Designing a nanobody against a Uma2 family endonuclease

Our target was a Uma2 family endonuclease from Cyanophyceae: MTPLPEHEVAKIFIADFIKILLEELSIDFWPLGSTTFKNKAMWQGIEPDDCFYIQNEAAVRQKDRLDLATDPPPDLALEVDVTSPTNREIYEGLKVPELWQFNRGKLTIYLLQDNGKYVESTQSAIFPNLPVVDVIPVYLERAKIEGRNQTMRAFRAWVSSETGFLA

Our starting nanobody, numbered sequentially rather than by an antibody scheme, was: QVQLQESGGGLVQAGGSLRLSCAASGITSSINFMAWYRQTPGKQRERIAIIFSDGAPLYVDSVKGRFTISRDDAKNTMYLQMNSLIPEDTAVYYCNLINVVSGRSQKFWGRGTQVTVSS

Predicted complex (target, then binder):
């Protein structure tokens, strides 16, 4: 599928919003973008639009190559314009704890449960005290009007203000 | 407890103007986001305008150039100036805000105000 400019803007800007959240909350991470993840035992592979390592950040940042037979999955994966149940099942099999899907202006978060299945959530487990499901889509709309740099500065200022109340 | 009260709705002829207000009470921290939604019978509420905490506005295409959202943070009040009204603007208009209360984000809604635009 040839990506549309709208898809690329959403993918890149949502990933930038995620990076700002992690930075302002002082959460270490390692971004791996569209790295292809394969699970050979399941004969499955997937390439997210973006992904982030958090709990195993230090271990994976030292590796030139990843193999999920021996390496952990990312903590967070992002899919834009793809809502296929088949893709969610692949992420379940890879044991990715949190999946973000963005489609037609709506952000949906799936959290992996102990039974190995996703449940839709109105809250992020990584960012539980911030209304990311509601806020990220409107900041993406704002970016299309005000441009990237002004919007990212406004988003960072907002996150910093909110984390000051939460601290 | 946060409460939202809309006012300024009513009946107006096409081409006319109305100004809606939304007063928020019970606010214990700064208001993060305020928005206007509207709903016609049988349809879902749709957001038509939002104003960010820094005063930046956004509009849906159907109201751009005709509606202006603004806020007065000293009064915890949001406004919607509606000009060049058309019958398709007939709806119940709802005020919405998102705010952080006790470390959690919460959405609040007003009871709505009817706007009727006659041809």

Every structure and outcome here was predicted by computer, and none has been tested in the laboratory.

1. The first mutant combined Asn32Ser in CDR1 with Asp54Leu in CDR2. The modelled interaction became far weaker, so the starting design remained our best so far, the incumbent. Originally, the binder's Asn32 hydrogen-bonded to target Trp158, and its Asp54 formed a salt bridge with target Arg142. The mutant could not be placed reliably on the target. Serine has less reach than asparagine and leucine has no charge to offer an arginine, so either could have been responsible.

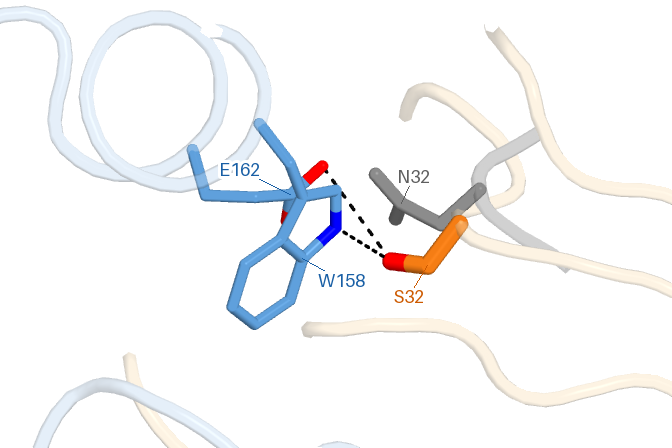
Asn32Ser is shown with target Trp158 and Glu162, with the old side chain in gray, the new one in orange and target residues in blue. Only one of the repeated predictions is pictured each time, with dashes for its possible hydrogen bonds; the discussion ignores those that don't recur across predictions.

2. Next came Phe52Leu in CDR2 and Arg104Thr in CDR3. This pair weakened the modelled interaction and was dropped. Like the phenylalanine, Leu52 lay against target Val138, Tyr139 and Arg142, while Thr104 grazed target Gln123 where the arginine had had no regular partner. Elsewhere, however, binder Phe33 lost target Trp158 and binder Leu58 lost target Ile145. Perhaps the shorter, branched leucine changed how the nanobody sat.

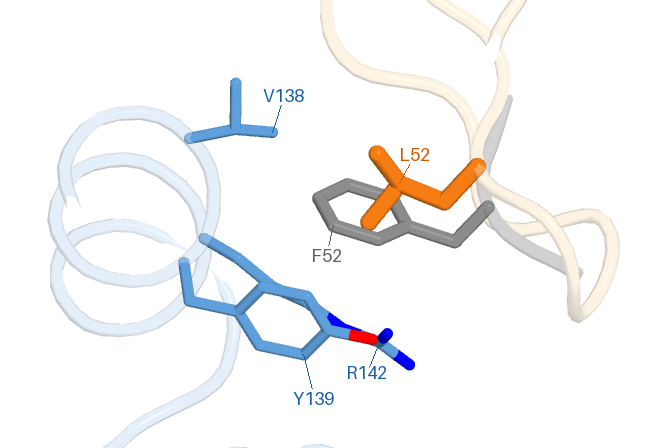
Phe52Leu is shown with target Val138, Tyr139 and Arg142.

3. With Ser29Asn in CDR1 and Phe52Tyr in CDR2, the modelled interaction got much weaker, and the incumbent stayed. Binder position 29 had no lasting contact before or after. Tyr52 kept the ring's packing and added a hydrogen bond to the backbone of target Val138, but binder Ile98 came away from target Pro131. Accommodating the hydroxyl may have shifted the binder, at a cost that the new bond did not repay.

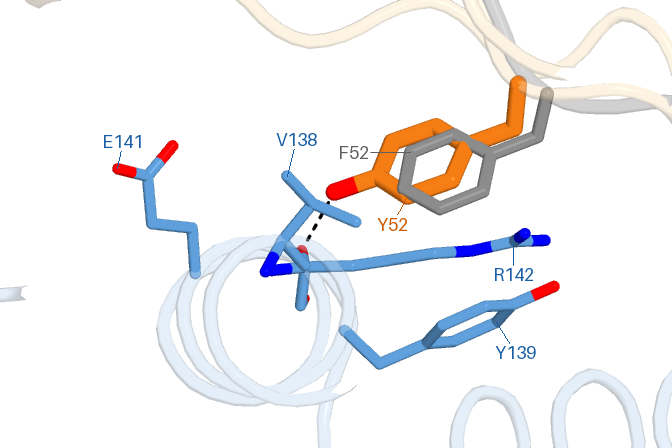
Phe52Tyr appears beside target Val138, Tyr139, Glu141 and Arg142.

4. This mutant introduced Asn32Tyr in CDR1 and Gly103Tyr in CDR3. The result was a weaker modelled interaction, and neither was kept. Gly103 had only brushed target Asn129 and Leu166, whereas Tyr103 rested against Asn129, and binder Ile31 picked up target Glu162. Tyr32, though, gave up the hydrogen bond to target Trp158 and found no stable replacement. That loss plausibly outweighed the added packing.

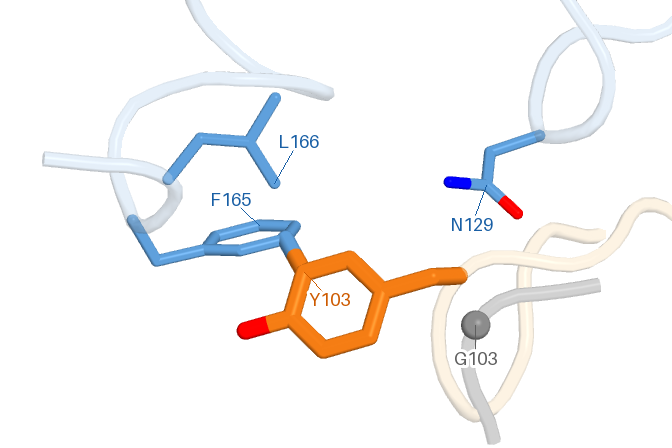
Gly103Tyr is drawn with target Asn129, Phe165 and Leu166.

5. Ser29Phe in CDR1 was then paired with Phe52Asn in CDR2. The modelled interaction was far weaker than the incumbent's, and the pair was discarded. No dependable binding arrangement emerged. Ser29 had held no steady contact, while Phe52 had covered target Val138, Tyr139 and Arg142. A small polar amide is a poor match for valine, an aromatic ring and the hydrocarbon stem of arginine, which made position 52 the likelier cause.

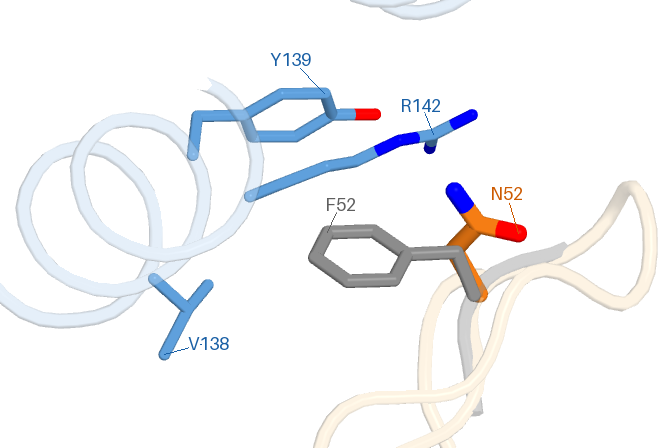
Phe52Asn is laid onto the incumbent's pose, with target Val138, Tyr139 and Arg142.

6. The next substitutions were Ile31Asn in CDR1 and Ile98Leu in CDR3. The modelled interaction grew stronger, and this mutant became the incumbent. Ile31 had lacked a consistent partner, but Asn31 hydrogen-bonded to Ser161 and Glu162 on a target helix. An amide can both donate and accept hydrogen bonds, which suits such a polar patch. Leu98 kept the isoleucine's contact with target Pro131 and lost the one with Asp134. The new bonds seemed the better explanation, although neither substitution was tested alone.

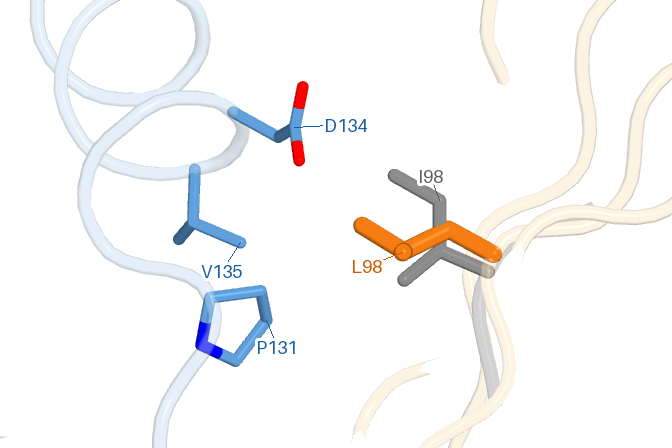
Ile98Leu is shown with target Pro131, Asp134 and Val135.

7. On that background came Phe52Met in CDR2 and Arg104Ser in CDR3. They left the modelled interaction about the same and were not adopted. Met52 reached target Val138, Tyr139 and Arg142, just as the ring had. Binder position 104 skimmed target Asn129 either way, and binder Asn31 gained a hydrogen bond to target Trp158. Apparently position 52 did not have to be aromatic, since a long, flexible, nonpolar chain could fit the same surface.

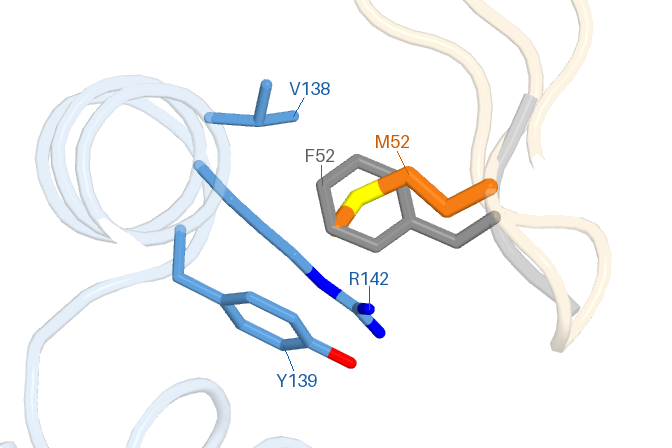
Phe52Met appears with target Val138, Tyr139 and Arg142.

8. Another mutant carried Ser29Asn in CDR1 and Gly103Ser in CDR3. The strength of the modelled interaction was essentially unchanged, and so the incumbent stood. Asn29, like the serine, had no firm contact. Gly103 had lightly touched target Asn129 and Leu166, and Ser103 only brushed Asn129. Since Ser29Asn appeared harmless here, Phe52Tyr looked more likely to have caused the third mutant's decline, though the backgrounds differed.

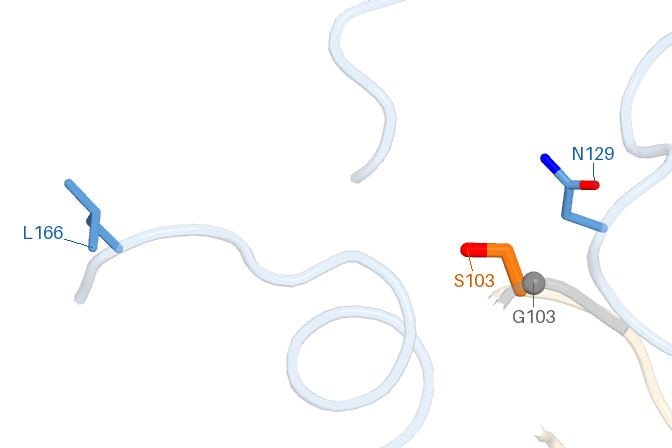
Gly103Ser is drawn with target Asn129 and Leu166.

9. Asp54Tyr and Ala56Gln both fell in CDR2. Together they made the modelled interaction much weaker, and both were rejected. In the incumbent, these two binder positions converged on target Arg142, with Asp54 pairing with its charge and Ala56 lying against it. The mutant's placement was too uncertain to read contacts from. Removing the negative charge, crowding the arginine with larger side chains, or both could explain the result.

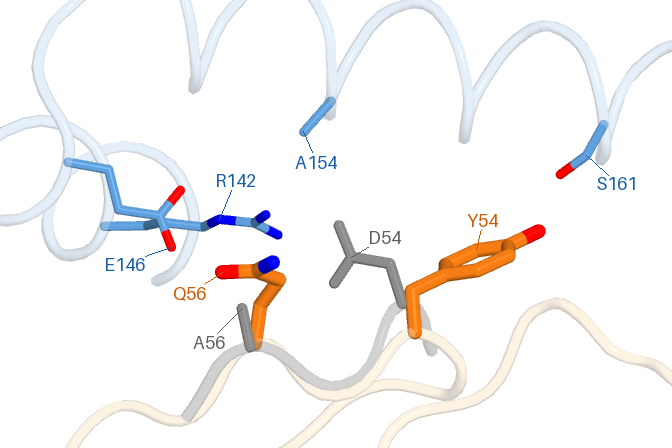
Asp54Tyr and Ala56Gln are laid onto the incumbent's pose, with target Arg142, Glu146, Ala154 and Ser161.

10. Then came Ser53Pro in CDR2 and Arg104Lys in CDR3. A stronger modelled interaction followed, and both were carried forward. Pro53 only grazed target Trp158, as the serine had, and Lys104 lost the arginine's faint contact with target Asn129. Elsewhere, binder Leu98 gained packing against target Asp134. Proline restricts the backbone and might have steadied the loop between binder Phe52 and Asp54, but the substituted residues' own contacts did not explain the gain.

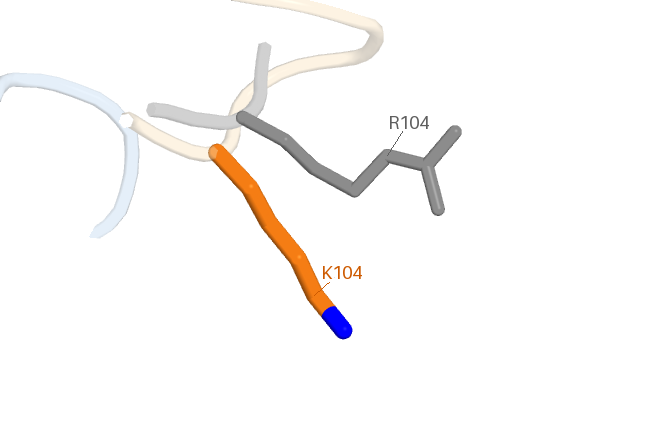
Arg104Lys is shown with no target residue near enough to draw.

11. Phe52Glu in CDR2 arrived with Lys107Arg in CDR3. The modelled interaction weakened sharply, leaving the incumbent in place. Phe52 had rested on target Val138, Tyr139 and Arg142, and Lys107 had formed a salt bridge with target Asp134, but the mutant gave no trustworthy pose. Because arginine preserves lysine's charge, suspicion fell mainly on the glutamate. Even with target Arg142 nearby, burying a carboxylate against a largely nonpolar surface would probably be costly.

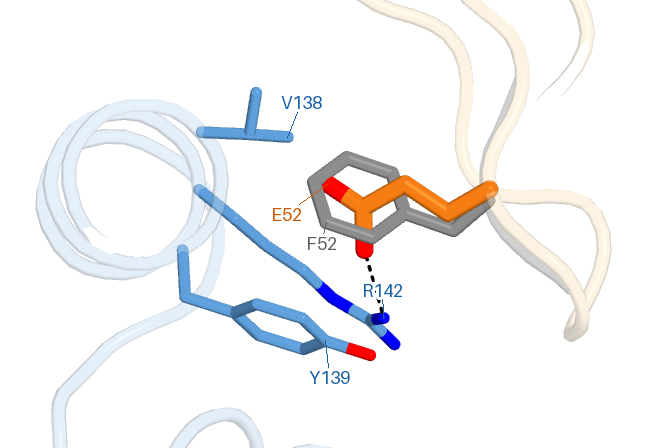
Phe52Glu is shown beside target Val138, Tyr139 and Arg142.

12. With Pro57Thr in CDR2 and Ser102Asn in CDR3, the modelled interaction got stronger, and the mutant took over as incumbent. Neither position engaged the target consistently, before or after. The contact that appeared was in CDR1, where binder Asn31 now packed against target Glu162 as well as hydrogen-bonding to it. An indirect effect on loop shape was possible, but the contacts left the cause open.

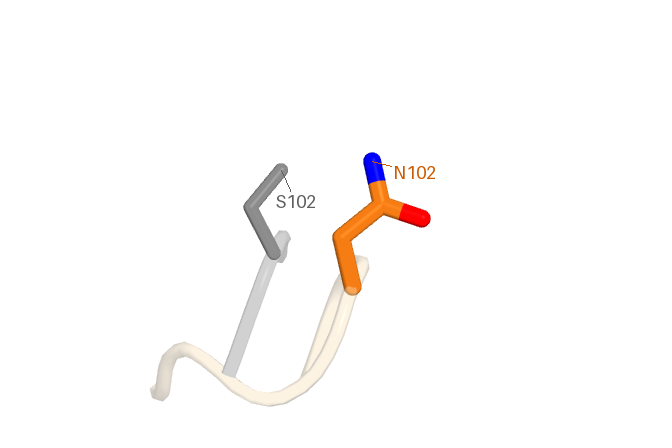
Ser102Asn is shown with no target residue within drawing distance.

13. The following mutant combined Phe52Ile and Ala56Ser in CDR2. Its modelled interaction was far weaker, and it was set aside. Ile52 retained target Val138 and Tyr139 but lost Arg142. Ser56 also left that arginine, hydrogen-bonding to target Glu146 instead. Binder Leu58 traded target Ile145 for Val138, and binder Asn31 lost both its bond to target Ser161 and its packing on Glu162. A looser hold around the arginine may have disturbed the fit as far away as CDR1.

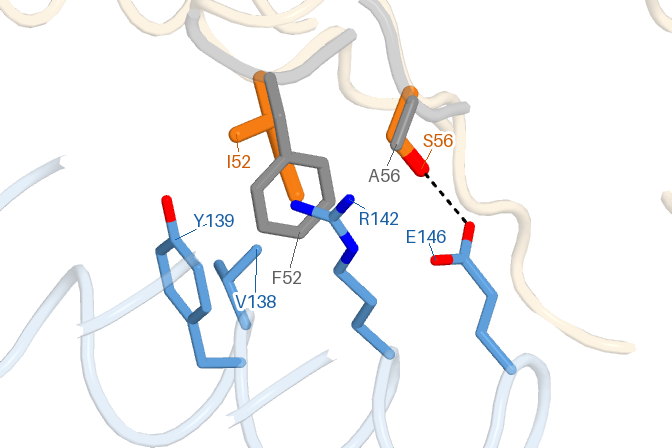
Phe52Ile and Ala56Ser appear with target Val138, Tyr139, Arg142 and Glu146.

14. Phe33Tyr in CDR1 was tried alongside Leu98Trp in CDR3. These substitutions greatly weakened the modelled interaction and were not retained. Phe33 had contacted target Val135, Tyr139 and Trp158, but Tyr33 held only Val135. Trp98 kept the leucine's contact with target Pro131 and lost Asp134, while binder Asn31 and Val100 both stopped packing against target Glu162. This region seemed to have little room for an added hydroxyl, a bulky indole, or the two together.

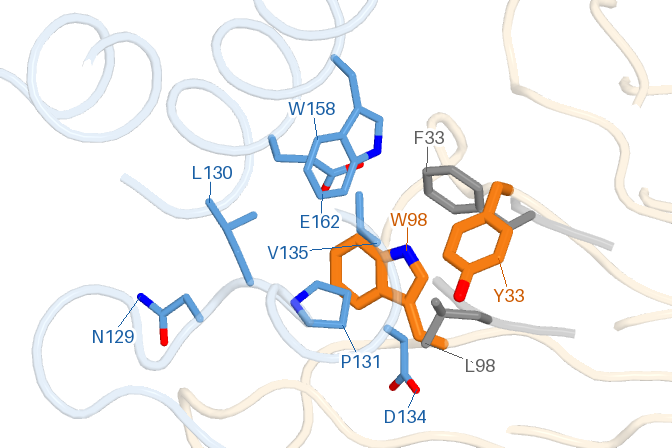
Leu98Trp and Phe33Tyr are drawn with target residues including Pro131, Asp134, Val135, Trp158 and Glu162.

15. Phe52Arg and Ala56Gly were made together in CDR2. The modelled interaction came out much weaker, and the incumbent held. Both original residues had leaned on target Arg142, with Phe52 also covering target Val138 and Tyr139. No reliable pose was found for the mutant. The new arginine could have been repelled by the target's own, and glycine would have removed a packing methyl group while making the loop more flexible.

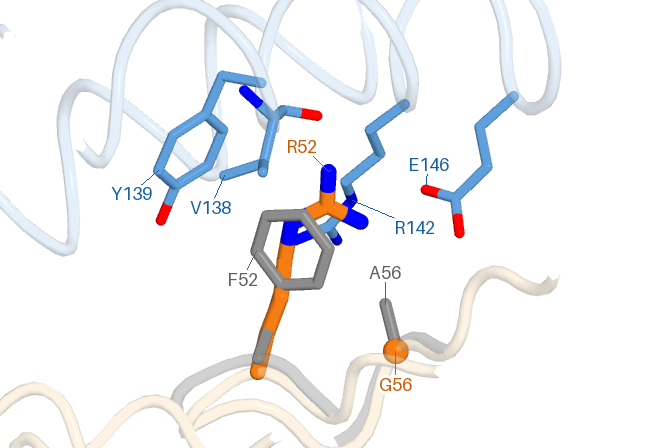
Phe52Arg and Ala56Gly are laid onto the incumbent's pose, with target Val138, Tyr139, Arg142 and Glu146.

The best design overall was therefore the twelfth mutant, carrying Ile31Asn, Ser53Pro, Pro57Thr, Ile98Leu, Ser102Asn and Arg104Lys. Its modelled interaction was far stronger than the starting design's, and its interface was predicted with confidence.

Its sequence was: QVQLQESGGGLVQAGGSLRLSCAASGITSSNNFMAWYRQTPGKQRERIAIIFPDGATLYVDSVKGRFTISRDDAKNTMYLQMNSLIPEDTAVYYCNLLNVVNGKSQKFWGRGTQVTVSS

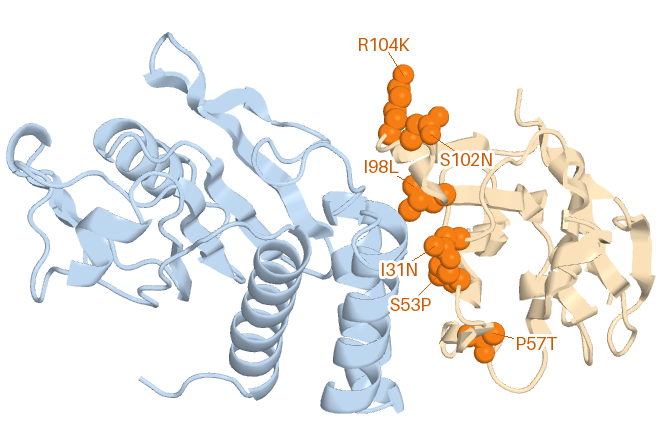
The whole final complex is shown with the target in pale blue, the binder in pale orange and side chains that differ from the start as orange spheres.

So what did this target want from a binder? With the caution that substitutions always came in pairs, the predictions favored a close fit to the target's helical surface from Val138 to Ile145. At binder position 52, that meant a nonpolar side chain with enough reach, either phenylalanine or methionine, supported by Ile50 and Leu58. They favored an acidic Asp54 and a small Ala56 around target Arg142. Further salt bridges joined binder Arg47 to target Glu141 and binder Lys107 to target Asp134.

Elsewhere, the predictions favored binder Phe33 against target Val135, Tyr139 and Trp158, and a hydrogen-bonding Asn31 facing target Ser161 and Glu162. Modestly sized binder residues, Leu98, Val100 and Ser105, gathered around target Pro131. On the binder, the predictions argued against charged, polar or branched aliphatic side chains at 52, against losing the acid at 54, and against enlarging 33 and 98 together. They also gave reason to leave Asn32 alone, although its original hydrogen bond was not among the final design's contacts.